# Mutating a nanobody against a DUF503 domain-containing protein

The target is a DUF503 domain-containing protein from Chloroflexota: MQVLVFKIKIRLHDSRSLKNKRQFVKSTSTVIQKKFNVSIAEVEDQDLWQLATFGISISGNSSYHLRSQIFNIVKLIEESKENISIIDSYEEILTGF

The starting nanobody, numbered sequentially along its chain: QVQLQESGGGLVQPGGSLRLSCAASGSLSRVLTVGWYRQDPGKGRELVALIYFNGSPRYAGSVKGRFTISRDNAKNTVYLEMSSLKPEDTAVYYCNARDFNSRGRLQDFWGQGTQVTVSS

Here is the predicted structure of the unmutated complex.
């Protein structure tokens, strides 16, 4: 068994309130959970209007397939709203389970 | 890791067309994105067009309908077909690929750039 852990930090250039950011986080998390059957949560920057940081984990048996799923998630995030930027990301695949 | 080589830039009149090519030394089918950015002197690089690993294209609003991006995986080559060129399209155009590096971070790989000049 392999587990992919992924953290992604996103700047929301058009966000004008904490409410705007939280709407983005909720809608994006819901869509990702439905499409990919993954664990996702906002893990950092909860009080910042223009930053959203997601933590994601996925279990599987193929590092190639796990990485393809993360690529689809990144694409979905980039397409979910205009004028956003990925400013940092980190992935790691844990093995030996 | 990925080495990128642009070609096809040059001088063209407004309303003209150019085709940019980008040849890669590694596989472009397994990277997150491959595409084109452009840069005016003293400014940051801005997105022009890219293709995701699944073949889906994305365009900057300023070039949508005028530029077409395509990829030939057998040749490891990305093309940018530019039409209805405007003076505002004058820039150095860079081929770019994005993928995770060995430390697990998304990394950009860049070509040397090719100059596109639209004279007015």
């Amino acid at each position: 068994m392999q587990v992919l852990v992924f953290k992604i930090k996103i700047r929301l250039h058009d966000s004008r309130s904490l409410k705007n950011k939280r709407q983005f986080v909720k809608s994006t998390s819901t869509v990702i959970q439905k499409k990919f059957n993954v664990s996702i949560a906002e893990v950092e920057d909860q009080d910042l209007w223009q930053l959203a940081t997601f933590g994601i984990s996925i279990s599987g048996n193929s590092s190639y397939h796990l990485r393809s799923q993360i690529f689809n998630i990144v694409k979905l995030i980039e397409e979910s709203k205009e004028n956003i930027s990925i400013i940092d990301s980190y992935e790691e695949i844990l093995t030996g389970f | 890791q990925v080495q990128l080589q642009e070609s096809g830039g040059g001088l063209v009149q407004p309303g003209g067309s150019l085709r940019l090519s980008c040849a890669a030394s590694g596989s472009l089918s397994r990277v997150l994105t491959v595409g084109w950015y452009r840069q005016d002197p003293g400014k940051g690089r801005e997105l022009v067009a890219l293709i995701y690993f699944n073949g889906s294209p994305r365009y900057a609003g300023s070039v949508k309908g005028r530029f077409t991006i395509s990829r030939d995986n057998a040749k490891n080559t990305v093309y940018l077909e530019m039409s209805s060129l405007k003076p505002e399209d004058t820039a150095v155009y860079y081929c770019n690929a994005r993928d995770f590096n060995s430390r697990g971070r998304l990394q950009d790989f860049w070509g040397q750039g090719t100059q596109v000049t639209v004279s007015s």

All structures and binding changes described here were predicted by computer, and none was measured in the lab.

Mutant 1. G104L put a leucine in the nanobody's CDR3, where Gly104 made a backbone-to-backbone hydrogen bond with Glu91 on a target strand. The mutant ranked far worse than the starting sequence, which remained the working design. It could not be placed on the target with confidence. Glycine adopts backbone angles that other residues find difficult, and the loop may need that freedom to lie against the strand.

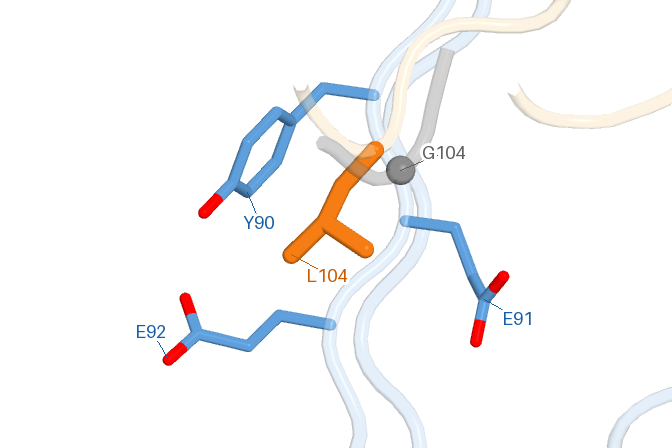
G104L near target Tyr90, Glu91 and Glu92, with the old side chain gray, the new one orange and target residues blue. Each close-up shows one of several predicted models, with close polar atoms joined by dashes; the discussion ignores those that don't recur across predictions.

Mutant 2. L32T replaced Leu32 in CDR1, which packed against Phe71 and Val74 on a target helix, while S56N replaced Ser56 in CDR2, which only grazed the target's Lys75. Together they ranked far worse, and no reliable complex emerged. A small, polar threonine would probably cover that hydrophobic patch poorly, although either mutation could have been responsible.

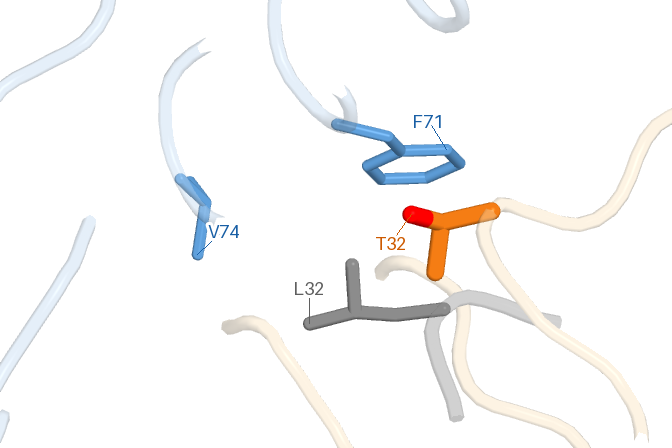
L32T beside target Phe71 and Val74.

Mutant 3. F53I changed Phe53 in CDR2, whose ring lay against the target's Phe71 and Asn72. It came with R105T in CDR3, where Arg105 formed a salt bridge with target Asp88 and rested on Tyr90. This mutant fell far below the working design, and its position on the target was uncertain. Giving up an aromatic ring and giving up a charge pair are both plausible costs, but they cannot be separated here.

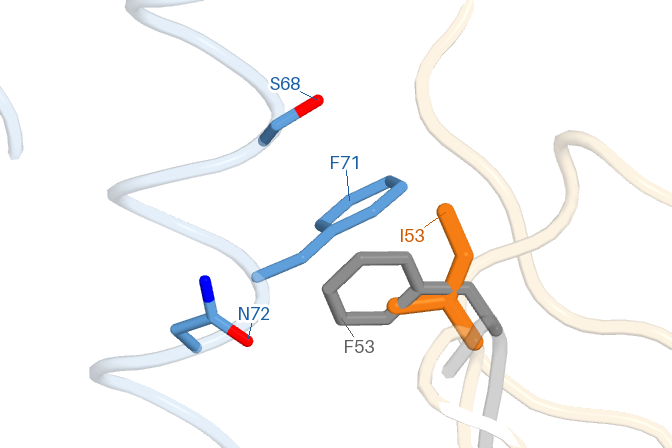
F53I, laid onto the earlier design's pose, with target Ser68, Phe71 and Asn72.

Mutant 4. F53Y added a hydroxyl to the ring that contacted target Phe71 and Asn72, and S56N again altered the serine at the edge of Lys75. The ranking was far worse. With no dependable model of the complex and both CDR2 positions changed, this mutant alone could not show which mattered more.

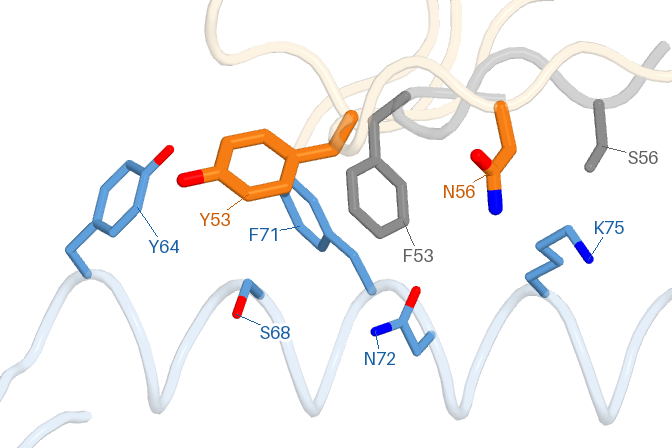
F53Y and S56N with target Tyr64, Ser68, Phe71, Asn72 and Lys75.

Mutant 5. Y52F removed the hydroxyl from Tyr52 in CDR2, which packed on target Lys75 and hydrogen-bonded to Glu78. G104L accompanied it, replacing the glycine bonded to target Glu91. The pair ranked far worse and gave no trustworthy pose. Since G104L had done as much alone, the value of the tyrosine hydroxyl stayed unknown.

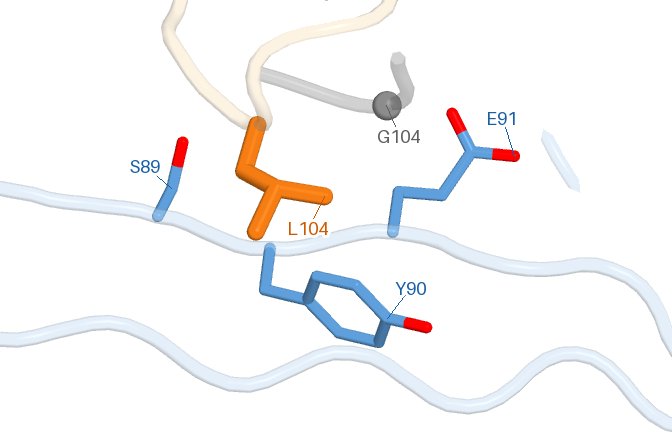
G104L with target Ser89, Tyr90 and Glu91.

Mutant 6. F53Y was now the only mutation, at the ring lying on target Phe71 and Asn72. It ranked worse, though less severely than mutant 4. The pose was again uncertain, so one can only infer that the hydroxyl was awkward to accommodate. The comparison also suggests that S56N had added a cost of its own.

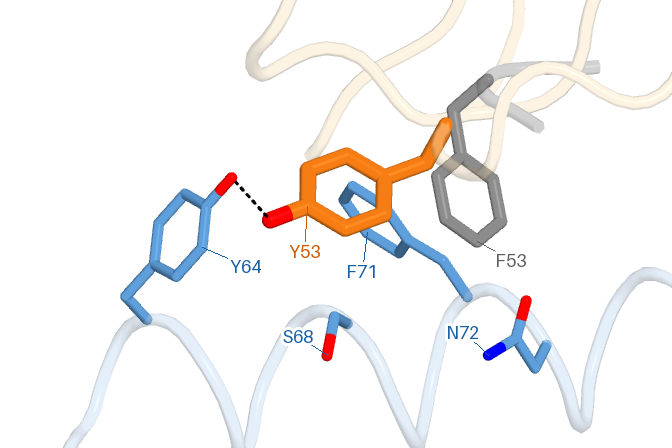
F53Y with target Tyr64, Ser68, Phe71 and Asn72.

Mutant 7. G104Y placed a large aromatic residue where the nanobody's glycine paired with the backbone of target Glu91. The result was a far worse ranking, without a convincing complex. Tyrosine did no more for this site than leucine, which fits a need for either flexibility or very little bulk.

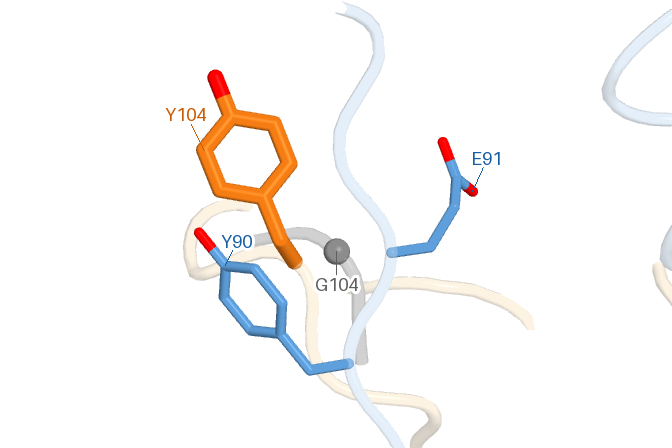
G104Y beside target Tyr90 and Glu91.

Mutant 8. V31M lengthened Val31 in CDR1, a residue that made only glancing contact with the target's Phe71. It ranked far worse, and the nanobody's placement became unreliable. So faint a contact does not explain the loss. The valine may instead help to shape the loop that presents its neighbor, Leu32.

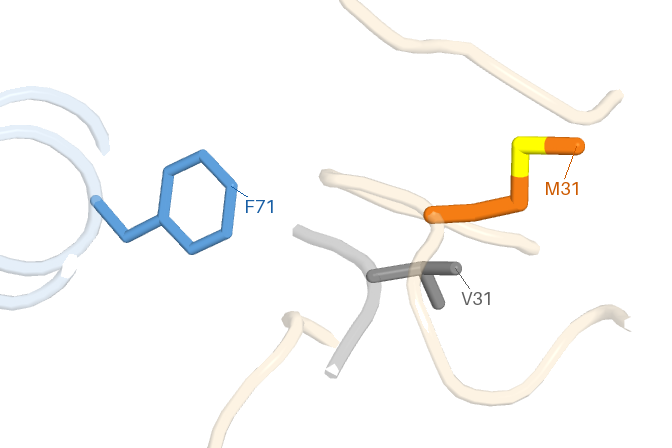
V31M near target Phe71.

Mutant 9. G104P exchanged the glycine bonded to target Glu91 for proline. This mutant also ranked far worse, with no well-defined pose. Proline restricts the backbone and has no amide hydrogen to donate. Three very different replacements had now ranked poorly, pointing to a preference for glycine itself.

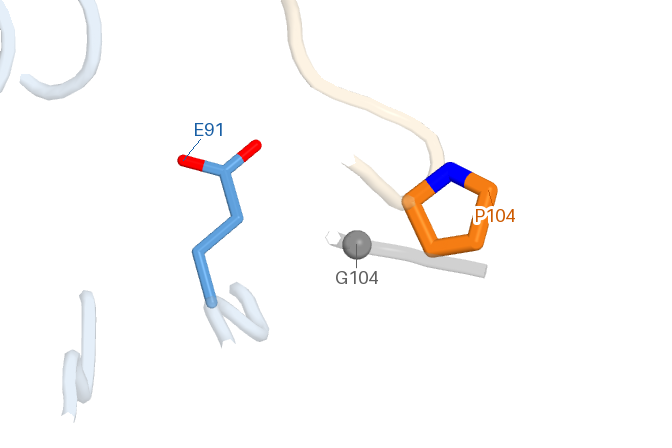
G104P, laid onto the earlier design's pose, with target Glu91.

Mutant 10. T33S removed a methyl group from Thr33 in CDR1, which had no persistent contact with the target. The mutant ranked better and became the working design. Ser33 made no lasting contact either, so the contacts do not account for the gain. An indirect effect on how the neighboring loops settle is possible.

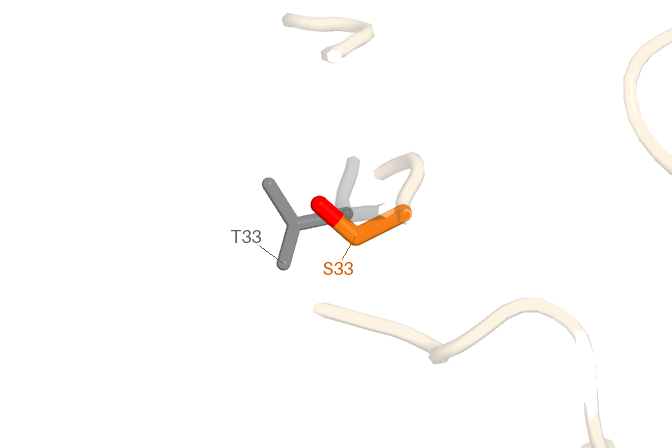
T33S, with no target residue close enough to be drawn.

Mutant 11. F53L replaced Phe53, which in the new working design packed against target Ser68 as well as Phe71 and Asn72. It ranked far worse, and the complex could not be modelled with confidence. Leucine is hydrophobic too, so the site seems to reward something more particular, perhaps the flat shape of the phenyl ring.

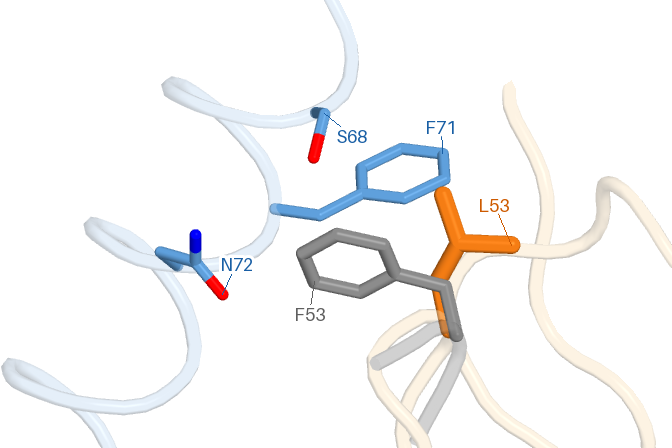
F53L with target Ser68, Phe71 and Asn72.

Mutant 12. F53N put a small polar amide in place of the same ring over target Ser68, Phe71 and Asn72. The mutant ranked worse, though it dropped less than the leucine version. Asn53 still packed against Phe71 but no longer against Ser68 or Asn72. Reduced coverage of the helix probably contributed, and the milder loss shows that hydrophobicity alone did not set the order at this position.

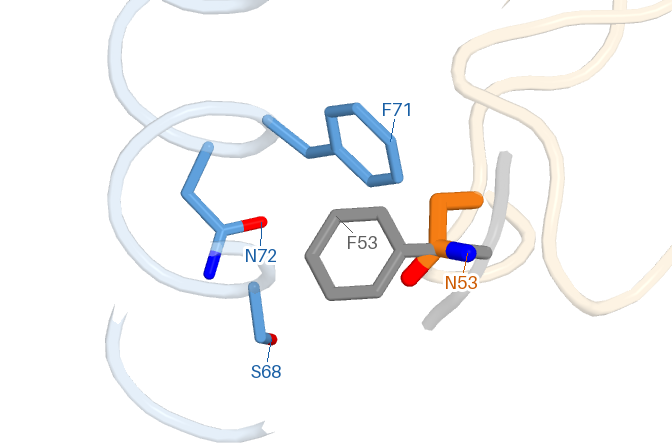
F53N with target Ser68, Phe71 and Asn72.

Mutant 13. S56N and G104L were combined, changing the serine that brushed target Lys75 and the glycine bonded to Glu91. Against the working design, they ranked far worse and yielded no credible pose. G104L was probably sufficient to cause this, and serine at position 33 did not rescue the combination.

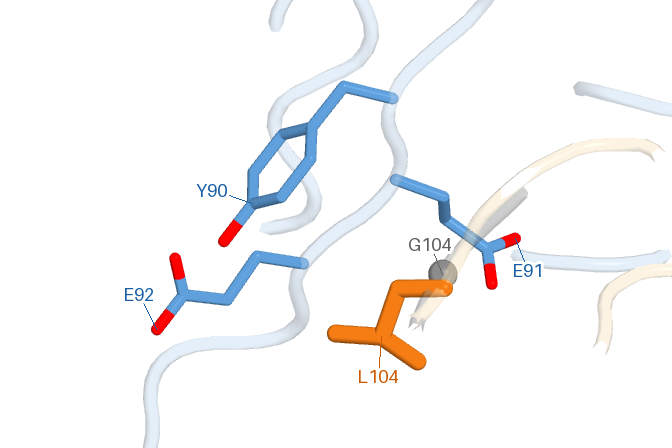
G104L with target Tyr90, Glu91 and Glu92.

Mutant 14. N54D introduced a negative charge in CDR2, where Asn54 only skimmed target Asn72 and Lys75. D99I removed one from CDR3, where Asp99 formed a salt bridge with target Arg67 in the working design. The mutant ranked better, and both mutations were carried forward. Asp54 packed against Lys75 and formed a salt bridge with it, whereas Ile99 had no stable target contact. The nanobody's Arg30 now lay against target Phe71 and Arg67, despite sharing the latter's charge, and Phe53 lost its contact with Ser68. Pairing a carboxylate with Lys75 is an appealing explanation, but neither mutation was tested alone.

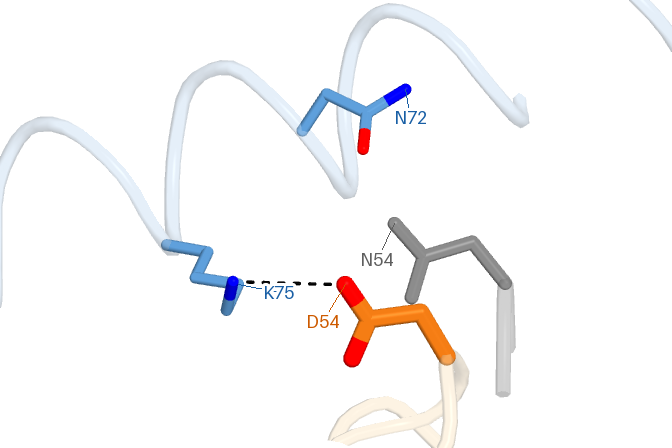
N54D with target Asn72 and Lys75.

Mutant 15. L32I altered the branching of the leucine on target Phe71 and Val74, and F100V shrank Phe100 in CDR3, which packed against target Phe6 and Phe71. The combination ranked far worse. Ile32 held on to Val74 alone, Val100 packed against Glu91 instead, and the nanobody's Phe53 lost contact with Asn72. Both mutated positions had let go of Phe71, so uncovering that ring is a likely cause, although the share of each mutation is unknown.

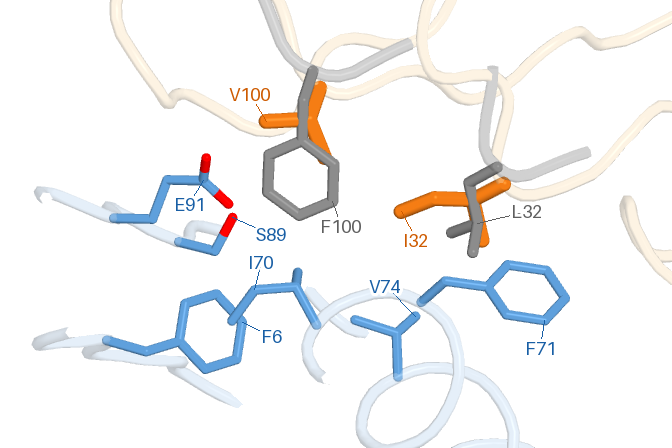
F100V and L32I with target Phe6, Ile70, Phe71, Val74, Ser89 and Glu91.

Mutant 16. D54P replaced the recently acquired Asp54, which packed against target Lys75 and paired with its charge. A far worse ranking followed. Pro54 only grazed Phe71, and the neighboring Phe53 no longer packed on Phe71 or Asn72. Proline probably distorted the CDR2 turn as well as removing the salt bridge, so the drop cannot be read as the worth of the charge alone.

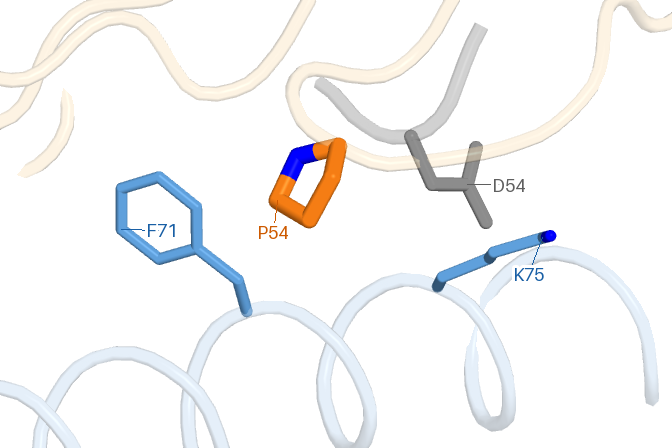
D54P with target Phe71 and Lys75.

Mutant 17. L32F enlarged the CDR1 leucine that rested on target Phe71 and Val74. It ranked better and joined the working design. Phe32 kept those contacts and reached Lys75 too. Elsewhere in the nanobody, Tyr52 gained packing on target Glu78, Arg58 formed a salt bridge with Glu78, and Phe100 reached Val74, while Gly104 lost its backbone bond to Glu91. The broad ring probably filled the space along the helix more completely, consistent with the poor ranking of the mutants carrying threonine or isoleucine here.

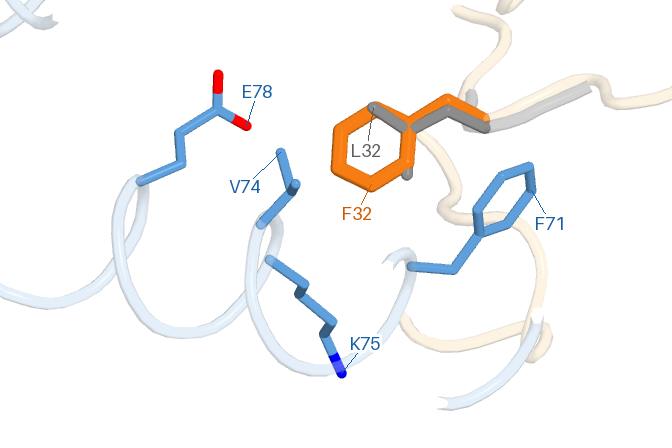
L32F with target Phe71, Val74, Lys75 and Glu78.

Mutant 18. S56W put a tryptophan in CDR2 at Ser56, which by now hydrogen-bonded to target Lys75. The ranking was about unchanged, and the working design kept its serine. Trp56 lost the hydrogen bond and made only slight contact with Lys75. That bond therefore seemed dispensable, and the position appeared to have room for bulk without profiting from it.

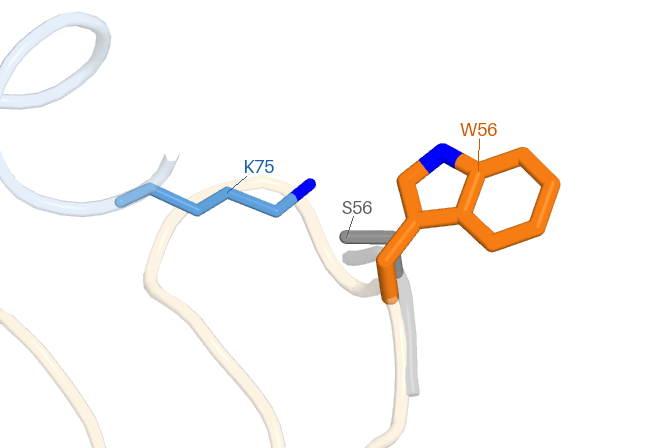
S56W near target Lys75.

The best design overall was mutant 17, carrying L32F, T33S, N54D and D99I. It ranked far better than the start and had a confidently predicted interface.

Its sequence: QVQLQESGGGLVQPGGSLRLSCAASGSLSRVFSVGWYRQDPGKGRELVALIYFDGSPRYAGSVKGRFTISRDNAKNTVYLEMSSLKPEDTAVYYCNARIFNSRGRLQDFWGQGTQVTVSS

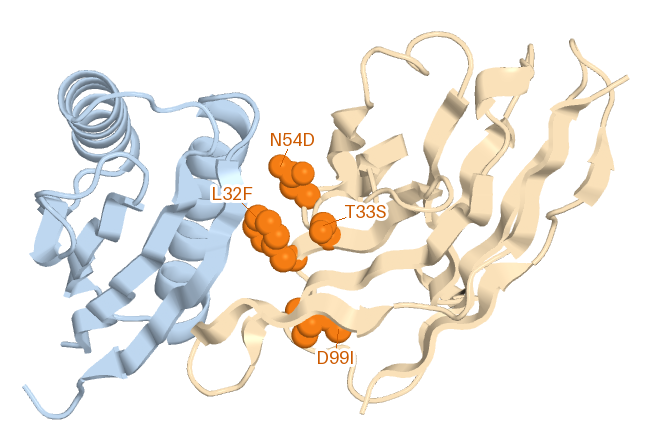
The final complex, with the target pale blue, the nanobody pale orange and side chains that differ from the start as orange spheres.

The predictions favor a binder that surrounds the target's Phe71 with aromatic side chains. Phenylalanine suited nanobody position 32, spanning Phe71, Val74 and Lys75, and position 53, over Phe71, Asn72 and Lys75. Phe100 linked Phe71 and Val74 to the target's Phe6, although it was only changed alongside another residue.

Beside this hydrophobic center, the models favor complementary charges and hydrogen bonds. Nanobody Asp54 paired with target Lys75, while Tyr52, Arg58 and Arg98 engaged Glu78. Arg105 paired with target Asp88, and Arg30 with Glu91. Most of these were not tested individually, and the salt bridge from Asp99 to target Arg67 proved expendable, at least in combination with N54D.

Along the target's strand, the favored CDR3 makes backbone hydrogen bonds. In the final model, nanobody Arg103 bonded to Glu91 and packed on Tyr90, Gly104 and Leu106 bonded to Ser89, and Leu106 rested on Ile86. Glycine was preferred at position 104 in every comparison, even though its bonding partner later shifted.

Away from the main contacts, the predictions favor serine over threonine at position 33 and tolerate tryptophan at 56. They argue against replacing Gly104 or Phe53, against proline at 54 or methionine at 31, and, less certainly, against asparagine at 56 or smaller side chains at 32 and 100.